Editing a minibinder against uroporphyrinogen-III decarboxylase

The target is uroporphyrinogen-III decarboxylase from Oceanobacillus polygoni, an enzyme of heme biosynthesis, and the sequence used may cover only one domain. The binder is a 63-residue miniprotein with two strands and a helix. All structures and binding outcomes here are computed, with no measured affinities behind them.

Target sequence: MDMKENPALFKQALDVITETTVNFVEANVNADVDGFFFATQCATTELLTEEECKEFGVSYDLKVIESYNQATFLNIAHMHGDRIMFDLIEKYPVNVLNWHDRWVSPSLAEARSKTDKCLLGGIRELVAP

Starting binder sequence: SSSSSRRFKIVILVSYIDRDDDGRIAVGYVFLVVEVDEDDISELVDIVDELEEEIRAFFRSLR

Here is the predicted structure of the unmutated complex.
């Protein structure tokens, strides 16, 4: 399905996928899981423009995250890839941000100035606010 | 059973995207439920990195 030729139909597919995922998430919340590690591949300019990520990624990711974030306490957002859209994902309603800070911008020091969330860098680095 | 340290049950969700040569985009969620010791939270990053690599390899093999 071509996102550019038929965006409305593509969004209908995303709605179905998102709803199915929310149902799965809610079942796990009811089973008393402690948290979610949410890894997104959409927030990189290697795959999508920022506009595409907002329209086809962020809005659906938020629906999934908002279905669990108030009921669990260990909620992590992981940004995958090079040239990550940190400013978009930083706003996700989670407690912890995770990316490969030693290979991908921002550094932990730069990120600390942008957010008060807990930062989980490369390997074994967890920085509380 | 880890009576000496606290264990967390975590759901890993991977939102994946793949774009083929025709401009088609595949999106979806892959999930895995794991239990990790409190001291081993960093293992989640390694598990996710490995899972993401497997997802990409799978899509590459379809070409």
């Amino acid at each position: 399905m071509d996102m550019k030729e038929n965006p409305a139909l593509f969004k209908q597919a995303l709605d179905v996928i998102t709803e199915t995922t929310v149902n799965f998430v809610e079942a796990n919340v009811n089973a008393d899981v402690d948290g979610f590690f949410f890894a997104t591949q959409c927030a990189t300019t290697e795959l999508l423009t920022e506009e595409e990520c907002k329209e086809f990624g962020v809005s659906y990711d938020l629906k999934v995250i908002e279905s669990y974030n108030q009921a669990t306490f260990l909620n992590i957002a992981h940004m995958h890839g090079d040239r990550i859209m940190f400013d978009l994902i930083e706003k996700y309603p989670v407690n912890v941000l995770n990316w490969h800070d030693r290979w991908v911008s921002p550094s932990l020091a730069e990120a600390r100035s942008k957010t008060d969330k807990c930062l989980l860098g490369g390997i074994r680095e967890l920085v509380a606010p | 059973s880890s009576s000496s340290s606290r264990r967390f049950k975590i759901v890993i969700l991977v939102s994946y995207i793949d774009r083929d040569d025709d401009g088609r985009i595949a999106v979806g969620y892959v999930f895995l439920v794991v239990e990790v010791d409190e001291d081993d939270i960093s293992e989640l990053v390694d598990i996710v990195d490995e899972l993401e690599e497997e997802i990409r390899a799978f899509f590459r093999s379809l070409r």

In the starting model, the binder's first strand pairs through its backbone with the target segment from Asp34 to Gln41. Its second strand lies against a target helix carrying Phe10, Leu14, Ile17, Thr21 and Phe24. The binder's helix covers target Phe37 and hydrogen bonds to target His80 and His100. Every edit is made in the binder, and each variant is compared with the parent, the best design up to that point.

Ile17Leu, in the first strand, leaves the prediction essentially unchanged. Both side chains rest against target Cys42 and Leu48, so this patch seems to accept either shape of aliphatic group. The starting design remains the parent.

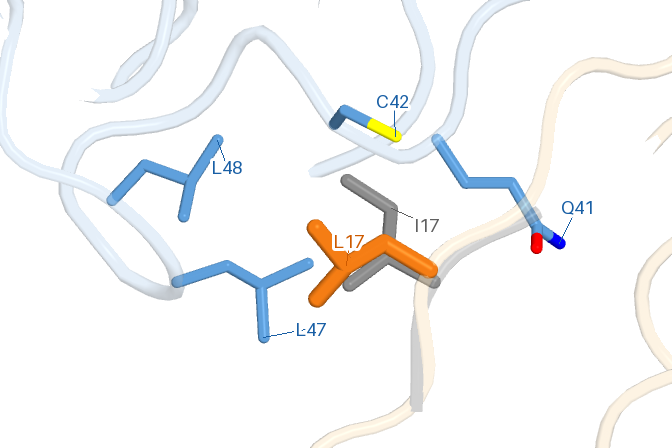
Ile17Leu near target Gln41, Cys42, Leu47 and Leu48, with the old side chain in gray, the new one in orange and target residues in blue. The close-ups each come from a single predicted structure, whose polar contacts are dashed; the text goes by what most predictions agree on, which may be fewer bonds.

Ile12Ser with Arg19Lys, both in the first strand, is disfavored by the calculation and set aside. Lysine keeps the arginine's salt bridge to target Glu52, and serine, like isoleucine, only grazes target Phe37. Nearby, binder Ile10 shifts from target Asp34 and Gly35 toward Phe37. Losing hydrophobic bulk at position 12 may disturb the strand, but the two edits cannot be separated here.

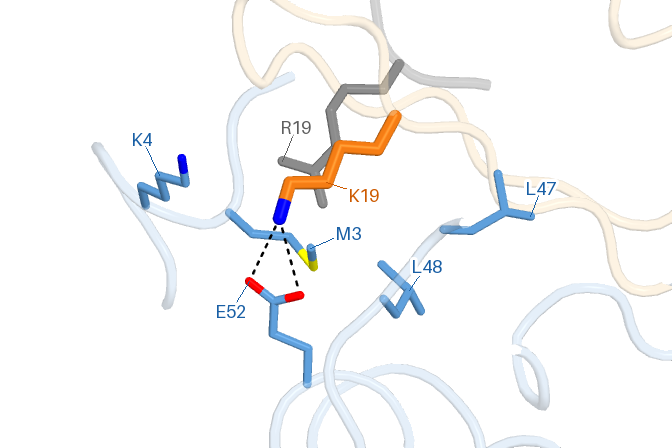
Arg19Lys with target Leu47, Leu48 and Glu52.

Lys9Arg with Arg19Glu, in the same strand, comes out level with the parent, which stays. Arg9 keeps the lysine's contacts with target Val33 and Asp34 and adds a hydrogen bond to the backbone of target Ala31. Glu19 gives up the salt bridge to target Glu52, as expected for like charges. Either a gain offsets a loss or neither matters much.

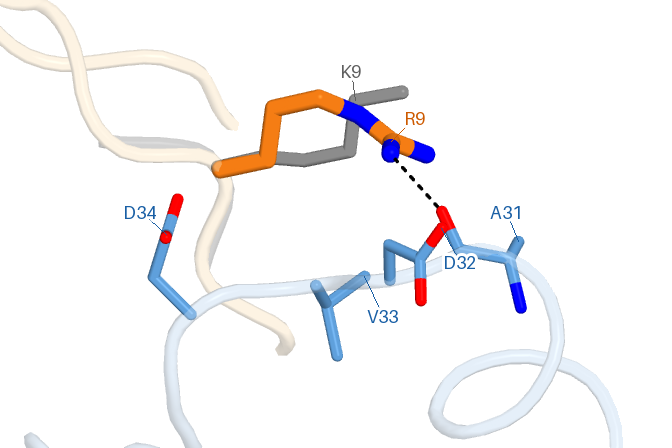
Lys9Arg with target Ala31, Asp32, Val33 and Asp34.

Val14Leu makes no appreciable difference to the prediction and is not kept. The longer side chain reaches from the first strand to lie against target Ala39 and Gln41, which valine hardly reaches. Added contact alone does not guarantee a better result.

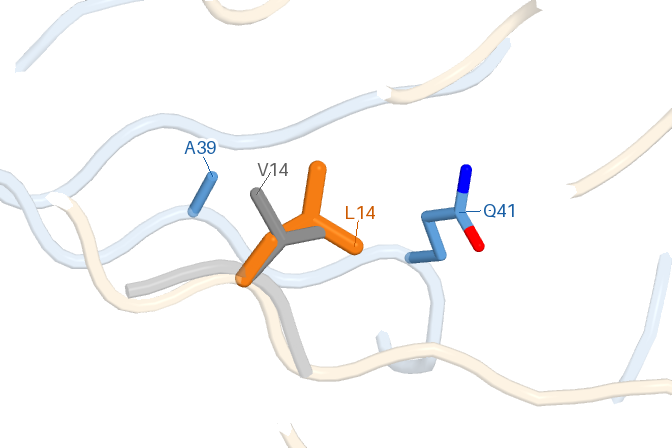
Val14Leu with target Ala39 and Gln41.

With Leu13Ile, the calculation finds little to choose between variant and parent, so the parent stands. In the middle of the first strand, either residue sits against target Phe36 and Phe38 and makes backbone hydrogen bonds to target Phe37 and Ala39. Both offer the nonpolar surface that suits aromatic neighbors.

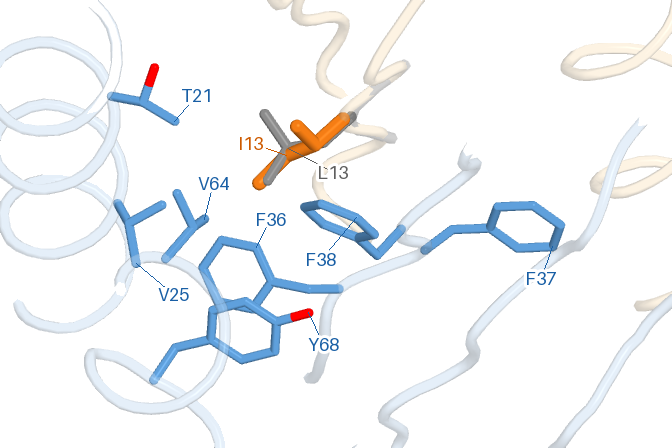
Leu13Ile with target Thr21, Phe36, Phe37 and Phe38.

Phe31Pro, in the second strand, is predicted to stabilize the complex and becomes the new parent. Proline touches target Phe24, as phenylalanine did. Binder Tyr29 gains a hydrogen bond to the backbone of target Asp61, while binder Val11 loses touch with Phe24. The smaller, rigid ring may let the strand settle differently against the target, though the contacts do not establish this.

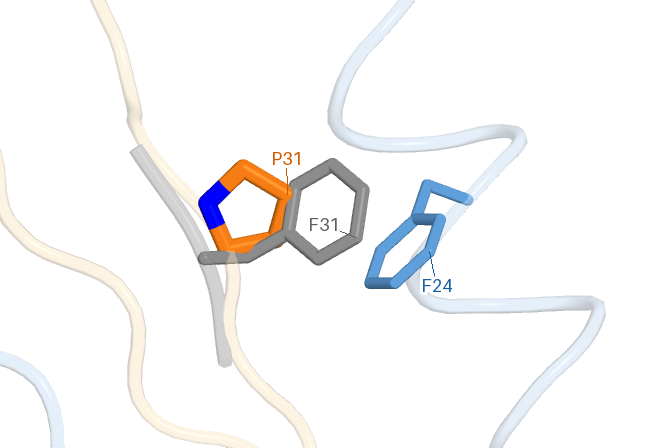
Phe31Pro with target Phe24.

Tyr16Arg in the first strand, together with Ile25Val in the second, comes out behind in the prediction and is dropped. Arg16 hydrogen bonds to target Gln41, which the tyrosine only brushes in this parent. Val25 keeps the packing on target Met3 and Phe10 and adds backbone pairing with target Met1. Against these gains, binder Arg6 loses a salt bridge to target Asp34. That loss may contribute, but neither edit can be singled out.

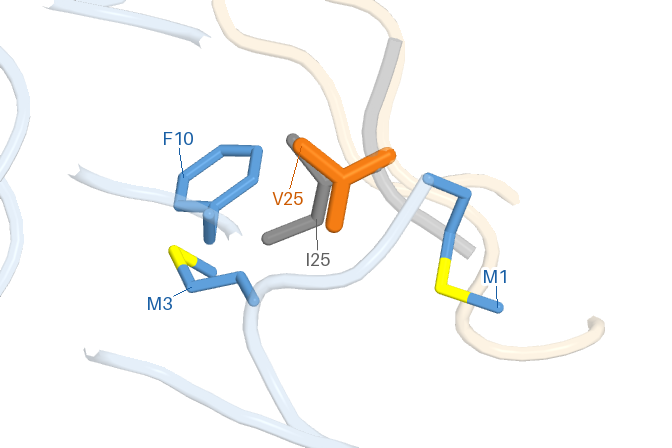
Ile25Val with target Met1, Met3 and Phe10.

With Ile10Val in the first strand and Ile41Asn in the helix, the modelled interface deteriorates sharply, and the parent is retained. Ile10 spans target Asp34, Gly35, Phe36 and Leu74, whereas the shorter valine reaches only Phe36. Asn41 loses the isoleucine's faint contact with target Leu74. Both edits remove hydrophobic bulk near that leucine, a plausible shared cause.

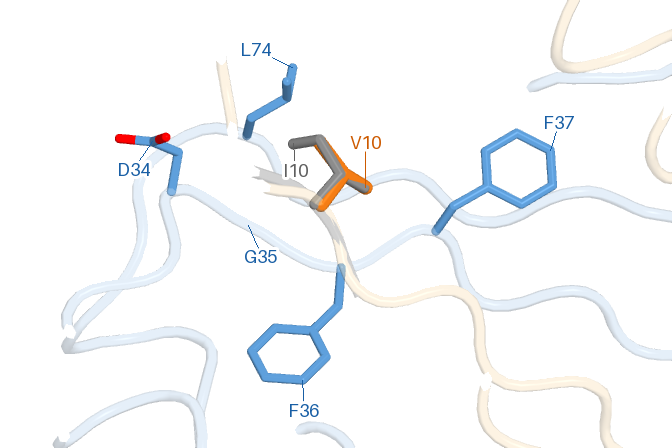
Ile10Val with target Asp34, Gly35, Phe36 and Leu74.

Ile25Thr in the second strand, combined with Glu52Phe in the helix, is favored by the calculation, and both edits are carried forward. Thr25 stays on target Phe10, lets go of Met3 and pairs its backbone with Met1. Binder Glu52 had hydrogen bonded to target His80. The phenylalanine gives up that bond but lies across target Ala39, Thr40, Gln41 and His80. Its broad ring is an appealing explanation, although neither edit is tested alone.

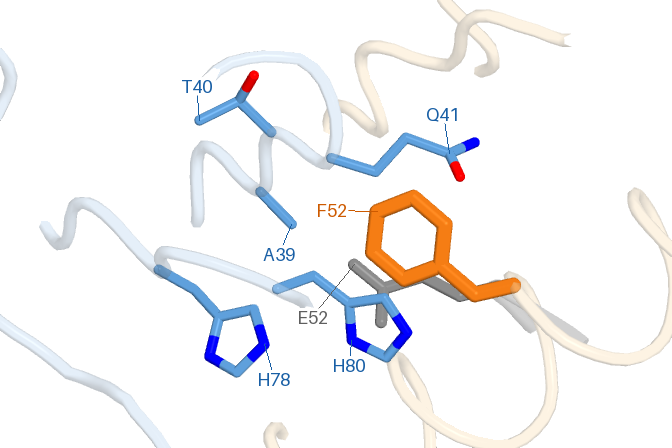
Glu52Phe with target Ala39, Thr40, Gln41 and His80.

Arg6Asn, in the loop before the first strand, is predicted to destabilize the complex and is not adopted. Arginine forms a salt bridge with target Asp34 and leans on target Phe73, while asparagine makes no lasting contact. The position appears to benefit from reach and positive charge.

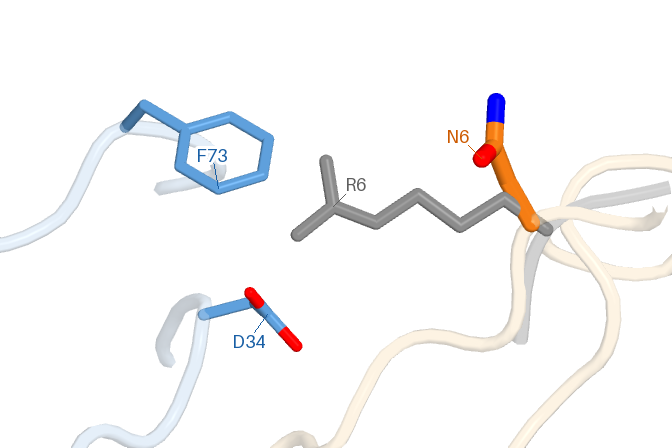
Arg6Asn with target Asp34 and Phe73.

Ile12Ala falls far behind in the prediction and is discarded. Direct contact does not explain this, since alanine sits against target Phe37 more closely than isoleucine did. Elsewhere, the salt bridge from binder Arg6 to target Asp34 disappears, as does the contact of binder Val48 with target Ala39. Ile12 may support the binder's own packing and so position its neighbors, which would also fit the earlier variant containing Ser12.

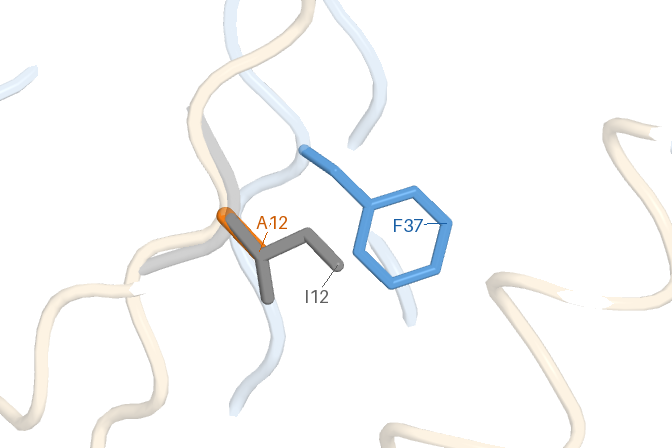
Ile12Ala with target Phe37.

Ile17His is disfavored by the calculation, so isoleucine stays. In this parent, binder Ile17 nestles among target Gln41, Cys42, Leu47 and Leu48. Histidine keeps Cys42 and makes a backbone hydrogen bond to Gln41, but loses both leucines. Binder Arg19 also loses a hydrogen bond to the backbone of target Leu47. Since leucine was tolerated here, the patch seems to prefer an aliphatic group to a polar ring.

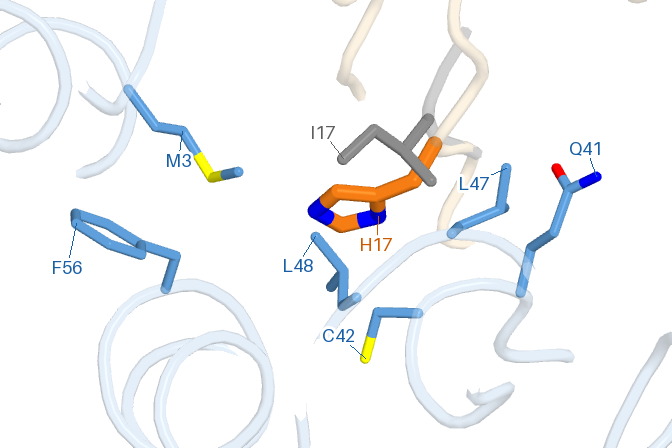
Ile17His with target Gln41, Cys42, Leu47 and Leu48.

Lys9Trp in the first strand with Val45Tyr in the helix is predicted to destabilize the complex greatly, and neither is kept. Trp9 preserves the contacts with target Val33 and Asp34 and extends backbone pairing to Gly35. Tyr45 leaves target Phe37, where valine sat, for His78, His100 and Gly122, hydrogen bonding to His100. The salt bridge from binder Arg6 is also lost. The large rings may fit poorly despite their new contacts, but the share of each is unknown.

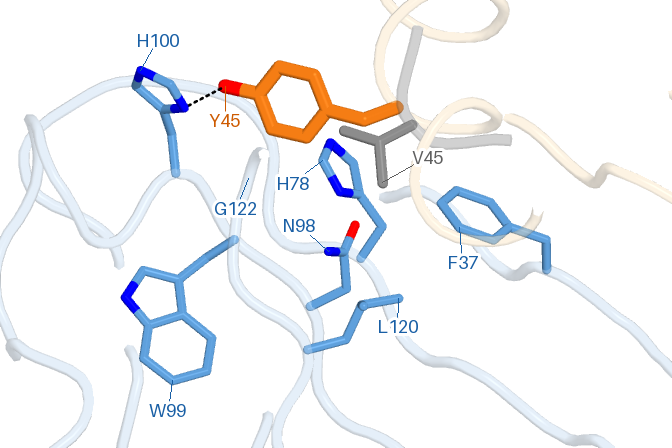
Val45Tyr with target Phe37, His78, His100 and Gly122.

Ser15Val neither helps nor hurts noticeably in the prediction, and the parent stays. Both of these first-strand residues touch target Phe38 and Thr40 and pair with the backbone of target Ala39 and Gln41. Binder Tyr29 loses its bond to the backbone of target Asp61, at no evident net cost. The serine hydroxyl appears dispensable.

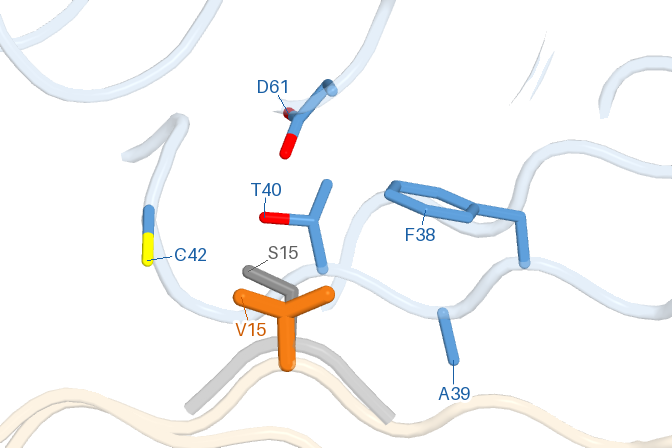
Ser15Val with target Phe38, Ala39 and Thr40.

Lys9Leu with Leu13Ile ends up about even with the parent in the calculation and is not carried forward. Leu9 keeps the contacts with target Val33 and Asp34 and adds backbone pairing with Gly35. Ile13 now reaches target Thr21 as well as Phe36 and Phe38, and binder Tyr29 picks up target Thr18. An even result for a pair can conceal opposing effects.

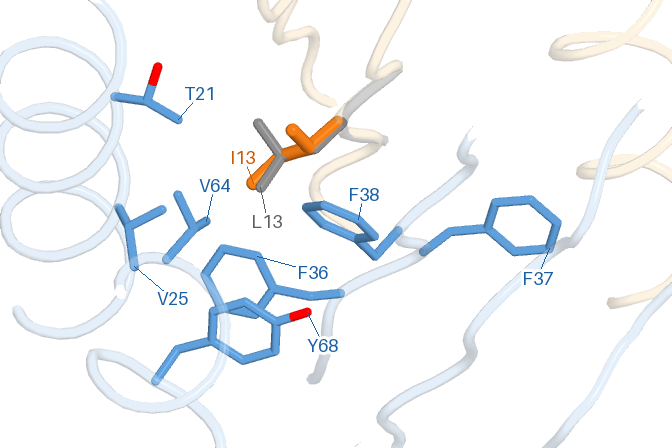
Leu13Ile with target Thr21, Phe36 and Phe38.

With Leu13Ile alone, the modelled interface improves, and this variant becomes the parent. Ile13 again adds target Thr21 to the leucine's contacts. Binder Val11 and Val33 gain target Phe24 and binder Tyr29 gains target Thr18, although binder Ile10 loses target Leu74. The same edit was neutral in the starting design, where it did not reach Thr21, so the intervening edits may have let its branched shape fit more snugly. The comparison also suggests that Lys9Leu canceled a gain in the previous variant.

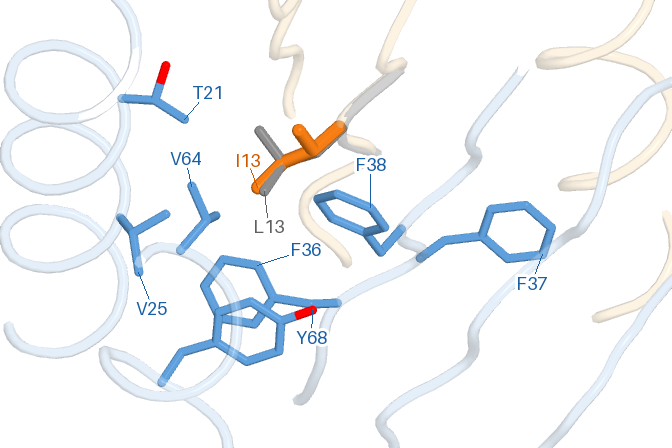
Leu13Ile with target Thr21, Val25, Phe36 and Phe38.

Phe52Met, in the binder's helix, is strongly disfavored by the calculation and is dropped. Methionine touches the same target residues, Ala39, Gln41 and His80, so a change of partners is not the reason. A flat, rigid ring probably covers this surface better than a flexible chain.

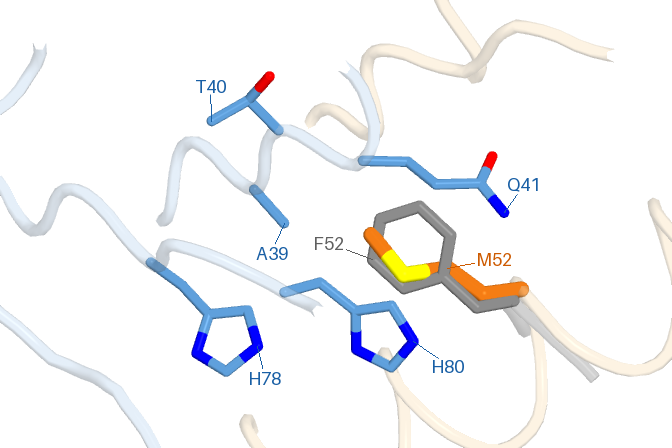
Phe52Met with target Ala39, Gln41 and His80.

Lys9Phe comes out behind in the prediction, so lysine stays. The packing on target Val33 and the backbone bonds to target Asp34 are unchanged and offer no explanation. A positive charge near that aspartate may help, which would fit the level result with Arg9 and the poorer showing of variants carrying leucine or tryptophan here.

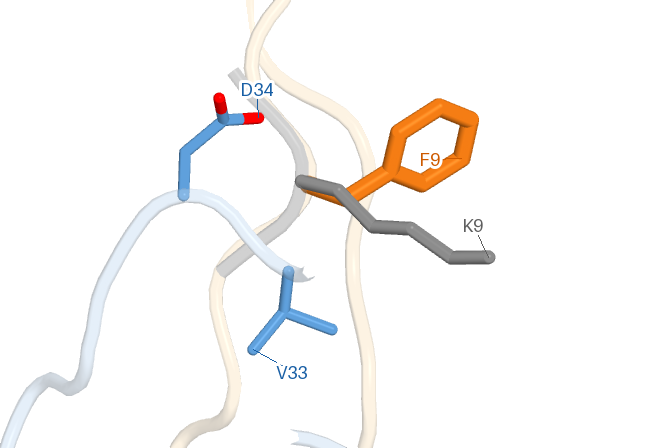
Lys9Phe with target Val33 and Asp34.

The best design overall carries Leu13Ile, Ile25Thr, Phe31Pro and Glu52Phe. It comes out far ahead of the start in the prediction, and its interface is modelled with confidence.

Final binder sequence: SSSSSRRFKIVIIVSYIDRDDDGRTAVGYVPLVVEVDEDDISELVDIVDELFEEIRAFFRSLR

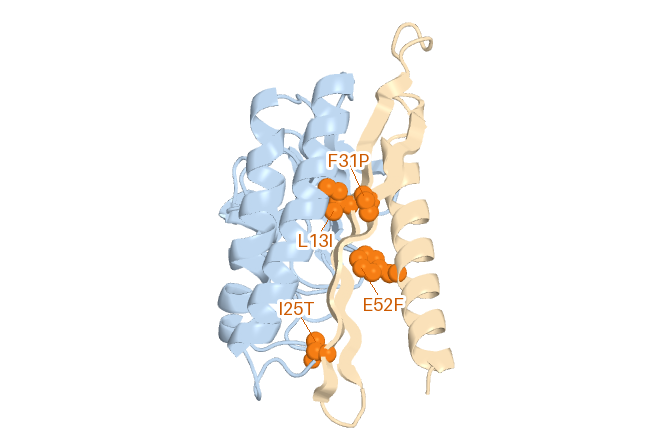
The final complex, with the target in pale blue, the binder in pale orange and side chains that differ from the start as orange spheres.

For this target, the predictions favor a binder strand that pairs with the backbone from Asp34 to Gln41 and presents aliphatic side chains: binder Val11 and Ile13 around target Phe36, and isoleucine or leucine at binder position 17 against target Cys42 and Leu48. Serine or valine serves at position 15. On the second strand, binder Tyr29 combines packing with hydrogen bonds to target Asp61, and proline is preferred to phenylalanine at position 31, beside target Phe24. The binder's helix keeps aliphatic residues over target Phe37 and does best with phenylalanine at position 52, against target Ala39, Gln41 and His80. Near target Asp34, arginine is favored at binder position 6 and a basic residue at position 9.

The predictions argue against shrinking binder Ile12, placing histidine at position 17, putting an aromatic ring at position 9, or replacing Phe52 with methionine. Trimming binder Ile10 and Ile41 or enlarging Val45 also looks risky, though that evidence comes only from paired edits.